# Variations on a minibinder for rebeccamycin O-methyltransferase

We start with a helical minibinder of 77 residues, lying across helices and strands of rebeccamycin O-methyltransferase from Coriobacteriia. Every structure and binding effect we discuss comes from a prediction model, with nothing measured at the bench.

The target: MEDIPAPSVLDVGCGTGMLSEQLLGALPSCRLTGIDLSPAMVERARARLAGRAEVREADAERLPFHDGVFDLVVCNDSFHHYPDPDRAAFQMWRVLRKGGALVLGDVWQPAPARAVMNAWMPFSHEGDVRIYSETELRAILGTWFQRVHWSRIGLTGCLVVASKG

The starting design: MEKFKRHARKRLEEAKKNGEWDDDKLEGEILFVGQIIFFYEAGAKSDDMDEVDDEVARKLAEAQVELEKIMAEVKAQ

Structure prediction before any mutation:
């Protein structure tokens, strides 16, 4: 019979908990933990999730968890905001058990638009944002993860599965 | 696939009801959850991570096609 009834999942950058709520609806047996740097987001996520998940204030570049405690790490629409993506990738890899995976979704643009937006973003006060190419994400994640599978989604998004061997 | 389609319809009907429809953002959200569903289901049937990754990729490609159809249906309602 199945030996893994409840995967342990970390939602990095969980925001108001909308994605976590969707995950719990689709996979009600998962044990979900969410983190976000913003206390206001954490408060809203706790209210939304109503005790079905633990939510904590935390920095993705310094995850407050021991090595190897999660089966899955999920990171959606957050990675492009991290000031040190190499550090964040390491942390997400570190907290995964052997054989676990990172499932990442993020913004993406074709090369011409990506180049324009990235060149302009350092002069913007809308946040520290970089739109990563497939090659850049593979390089960052490939430092730690054994396999990285990248897919384009729609016009302006990408999905990544990175496996910890 | 059926779990993914149920999730997709539920999310899309909520978005329409709330007046928060953005094609690219909804597609990304729904496929992100779909990828996790497919990974969990494939992993329950195989210990070979290469097989799991390949199956998830096939299911995700199928899911993109199905999602476009469902989005058109819900938007038209």

The binder's second helix supplies most of the contact, setting F32, Q35, I36 and F39 against a hydrophobic surface that includes target L23, L72, V74 and V103. From the third helix, D50 and D53 form salt bridges with target R147. Each design is made from the best one so far, which we call the parent.

## D50→L

With D50→L, the design is about as likely to bind as its parent, by the model. The aspartate's salt bridge to target R147 disappears, but leucine rests against that arginine and makes a backbone hydrogen bond to it, which may compensate. We keep D50.

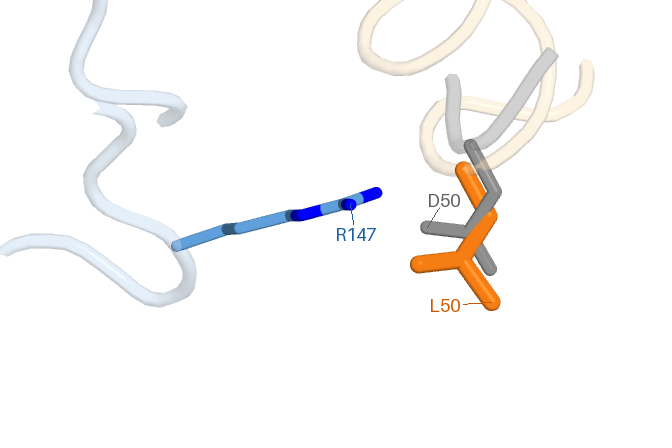
D50→L beside target R147, with the old side chain gray, the new one orange and the target blue. In every panel, a dashed line is a polar contact in that particular model; the text follows the consensus of the predictions, so the two can differ.

## D53→M

D53→M is superior by the score. Another salt bridge to target R147 is removed, yet methionine still touches the arginine and extends to target V161 and S163. Covering more of the strands seems worth more here than pairing charges. This design becomes the parent.

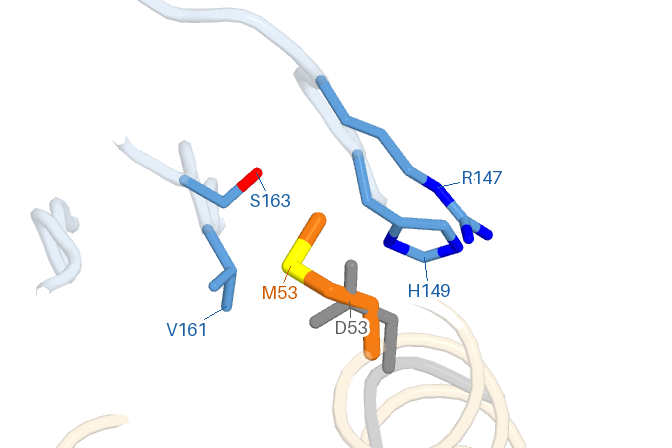
D53→M with target R147, H149, V161 and S163.

## M53→L

M53→L leaves the score about level. Leucine holds on to target R147 and V161 but loses S163, so the benefit probably lies in nonpolar contact that either side chain can supply. M53 stays.

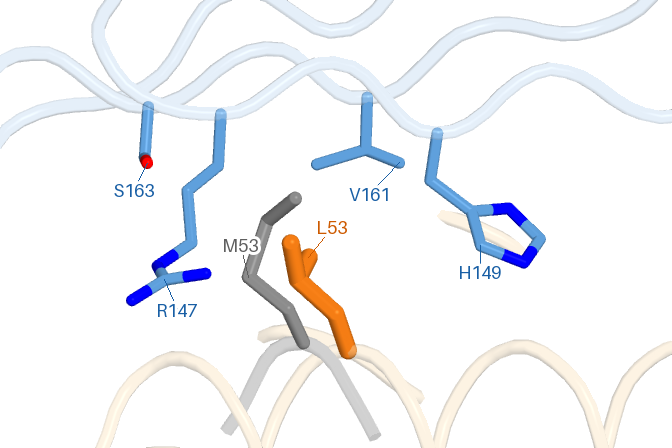
M53→L with target R147, H149, V161 and S163.

## I36→A

In the second helix, I36→A makes binding more likely, by the model. Isoleucine sits against target L23, V74 and V103, whereas alanine only grazes this patch. Lost hydrophobic contact would usually be a cost, but a smaller side chain may let the helix settle better, and binder F39 does gain contact with target G100. We carry A36 forward.

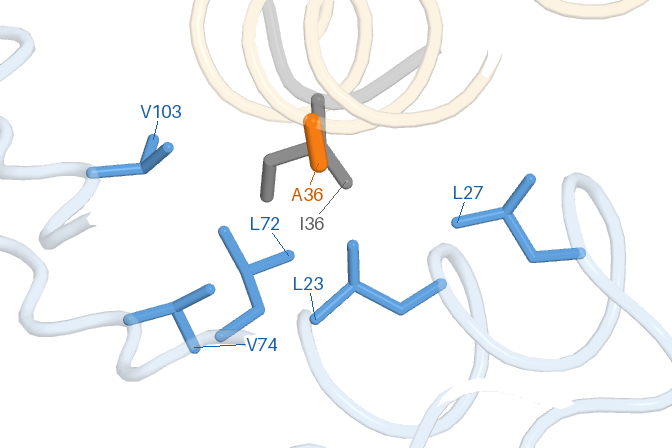
I36→A among target L23, L27, L72, V74 and V103.

## A44→R

A44→R scores much like the parent. Alanine touches target I4, while arginine finds no stable partner, and binder Y40 loses I4 too. These contacts near the target's N-terminus appear to matter little. The parent stands.

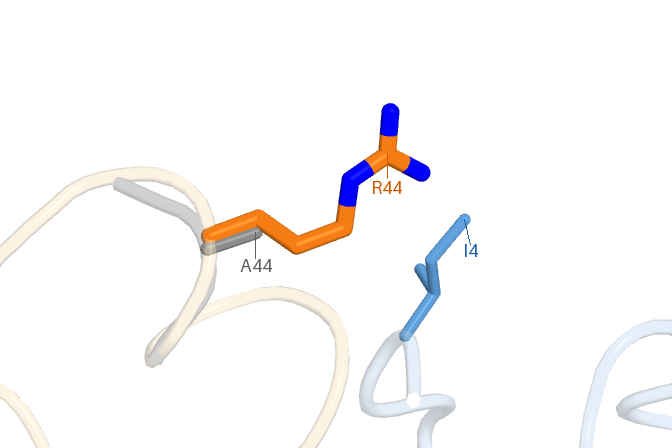
A44→R near target I4.

## Q35→G

Q35→G gives a superior design by the score. Glutamine lies across target V103, L159 and V161, and glycine merely brushes V103. Meanwhile, binder V56 comes into contact with target V161. Glycine generally destabilizes helices, but clearing this space may let neighboring residues fit the strands better. G35 joins the parent.

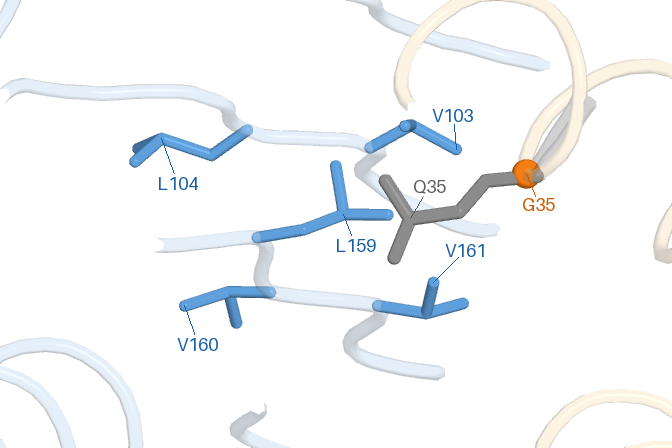
Q35→G with target V103, L159, V160 and V161.

## A36→I

Restoring isoleucine with A36→I is inferior by the score. Its contacts with target L23, V74 and V103 return, but binder V33 loses target L23 and binder I37 loses target A26. That fits the idea that bulk here displaces the neighbors. We retain alanine.

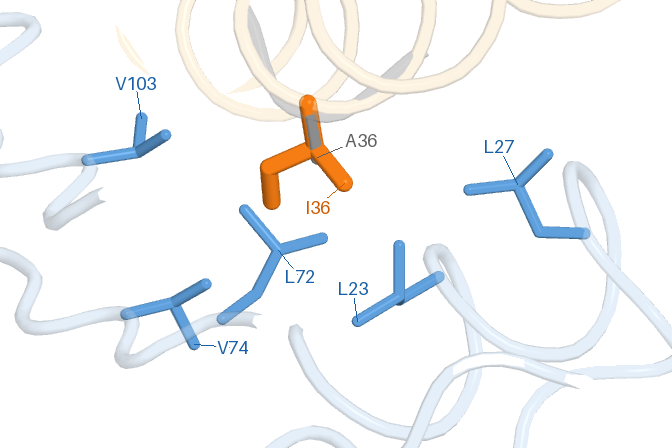
A36→I among target L23, L27, L72, V74 and V103.

## F39→L

After F39→L, the model finds binding about equally likely. Phenylalanine touches target L72, G100 and A101; leucine keeps A101 and exchanges the others for V161. One hydrophobic arrangement apparently serves as well as the other, and F39 remains.

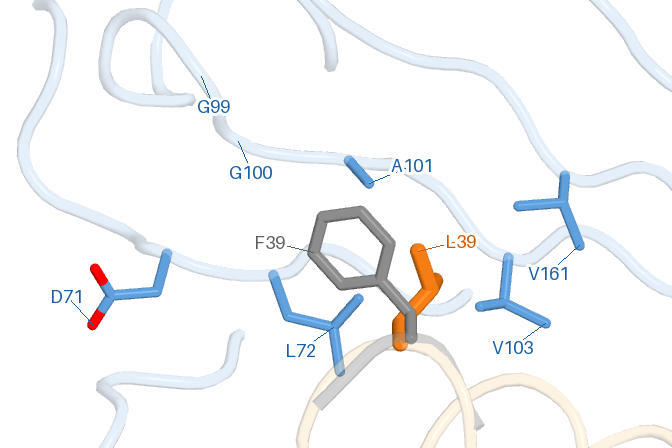
F39→L with target L72, G100, A101 and V161.

## G35→I

G35→I is less likely to bind, by the model. Isoleucine reaches target V103, L159 and V161, just as glutamine does, while binder L60 loses target L159. Both a polar and a hydrophobic side chain thus rank below glycine, which points to size as the problem. We stay with G35.

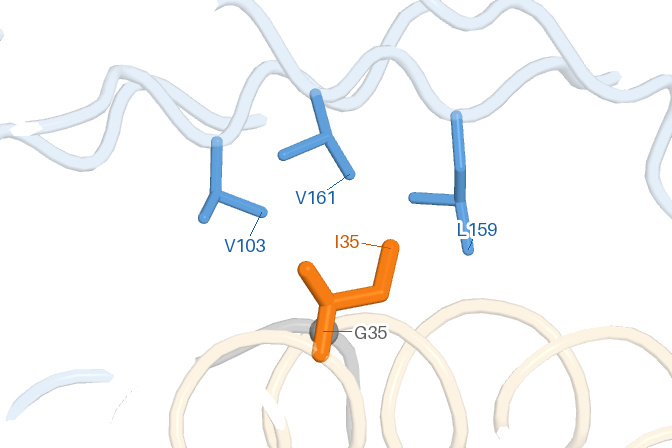
G35→I against target V103, L159 and V161.

## E29→R/A44→R/L60→Y

The combination E29→R/A44→R/L60→Y is inferior by the score. R29 keeps target L19 and adds M18, while R44 and Y60 retain their predecessors' partners, target I4 and L159. Binder Y40 loses its hydrogen bond to the backbone of target P5. That loss may contribute, but we cannot single out one mutation, and none is kept.

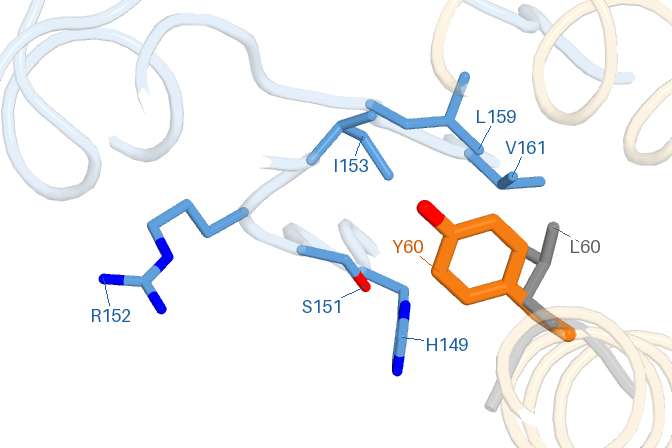
L60→Y with target H149, S151, I153 and L159.

## E29→L/Y40→F/L60→F

By the model, E29→L/Y40→F/L60→F makes binding less likely. L29 only skims target L19, where glutamate has firmer contact. F40 gains target V9, D71 and L72 but, lacking a hydroxyl, loses the bond to the P5 backbone. F60 adds target S151 and I153.

This design and the previous one both lose that hydrogen bond, but both also replace E29 and put a ring at position 60, so the cause stays open. The parent is unchanged.

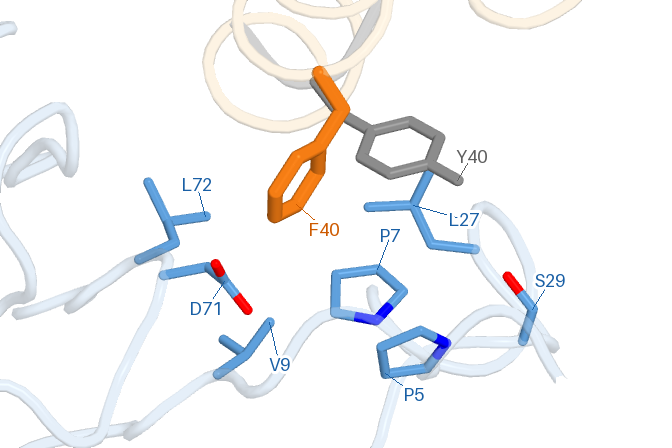
Y40→F with target P5, P7, V9, L27, D71 and L72.

## E27→R/V33→I/G43→K

E27→R/V33→I/G43→K comes out superior by the score. R27 has a looser contact with target I153 than glutamate does. The larger I33 adds target Q22 to L23, and K43 reaches target G99, where glycine has no lasting contact. Binder D24 also gains a hydrogen bond to the backbone of target T156. Broader coverage may explain the gain, though the credit belongs to the set. All three go forward.

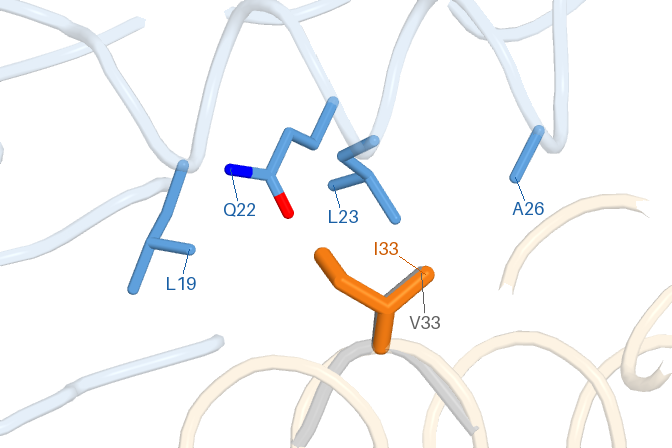
V33→I with target L19, Q22, L23 and A26.

## F32→L

F32→L is on a par with the new parent by the score. Leucine loses target C75 but preserves L19, V74, N76, V103 and L159, suggesting that this pocket does not require an aromatic ring. We keep F32.

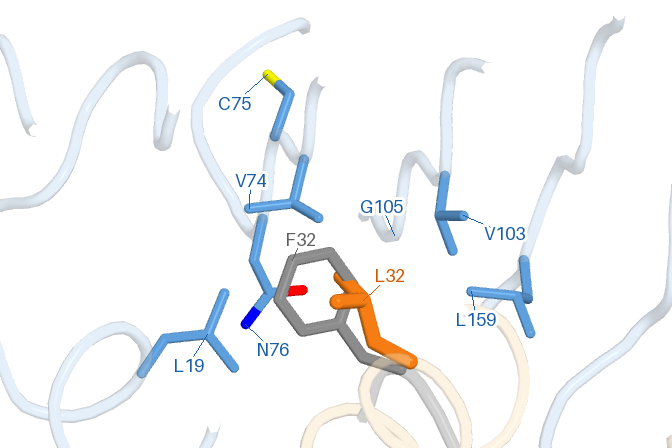
F32→L among target L19, V74, C75, N76, V103 and L159.

## M53→L

On this parent, M53→L again leaves the modelled likelihood of binding about the same. Leucine meets target R147, V161 and S163, missing only A162 among methionine's partners. Similar coverage probably accounts for the tie, and methionine stays.

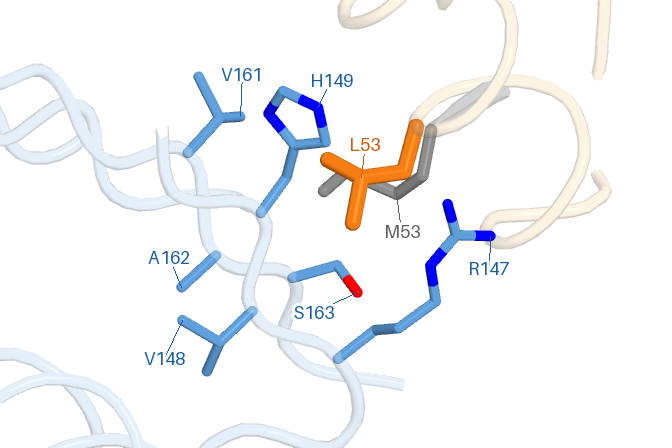
M53→L with target R147, V161, A162 and S163.

## I33→L/A36→K/D50→E

I33→L/A36→K/D50→E is far inferior by the score. L33 trades target Q22 for A26, and E50 keeps the salt bridge to target R147 without the backbone hydrogen bond. K36 pushes in among target L23, L72, V74 and V103. A long, charged side chain in that hydrophobic patch is the likeliest culprit, although it is not tested alone. We keep the parent.

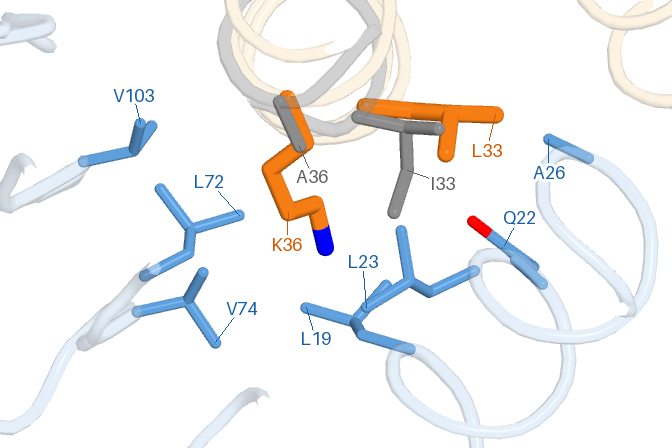
A36→K and I33→L with target Q22, L23, A26, L72, V74 and V103.

## E29→L/L31→S/A36→R

With E29→L/L31→S/A36→R, the design is far less likely to bind, by the model. The binder cannot be placed reliably, so we have no new contacts to interpret. In the parent, E29 touches target L19, L31 touches target I153, and A36 faces the hydrophobic patch. Arginine plausibly brings the same trouble as lysine, but the other mutations may share the blame. None is adopted.

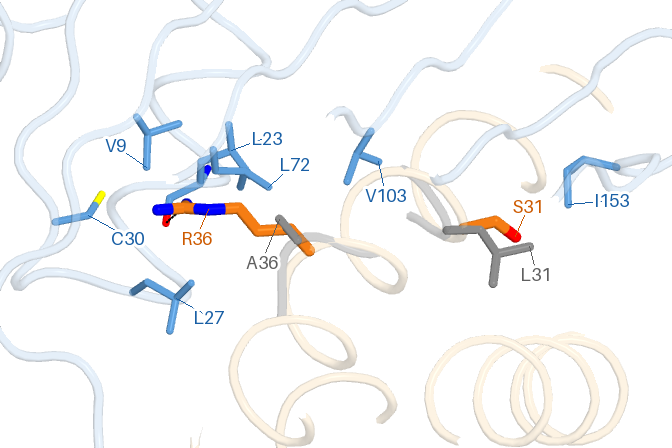
A36→R and L31→S with target L23, L27, L72, V103 and I153.

## E27→R/V33→I/Q35→G/I36→A/G43→K/D53→M

The best design overall carries these six mutations and, by the model, is far more likely to bind than the start. Its interface is predicted with confidence.

Its sequence: MEKFKRHARKRLEEAKKNGEWDDDKLRGEILFIGGAIFFYEAKAKSDDMDEVMDEVARKLAEAQVELEKIMAEVKAQ

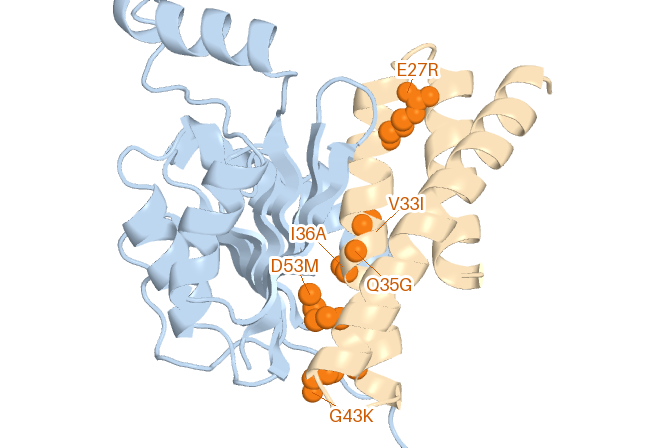
The whole final complex, with the target pale blue, the binder pale orange and side chains that differ from the start as orange spheres.

So what does this target want? The predictions favor a second helix with substantial hydrophobic side chains at binder positions 31, 32, 33, 37 and 39, where leucine does about as well as phenylalanine at 32 or 39. Between them, they favor very small residues: glycine at 35 and alanine at 36. On the third helix, methionine or leucine suits position 53, with V56 and L60 covering target V161 and L159.

Around this core, binder D24 and Y40 hydrogen-bond to the target's backbone, and D50 and D54 pair with target R147, though the charge at 50 appears dispensable. The predictions argue against bulk at 35 or 36 and, on the evidence of combined mutations, especially against long, positively charged residues at 36. More tentatively, avoid replacing E29 while putting an aromatic ring at 60 and giving up Y40's hydrogen bond.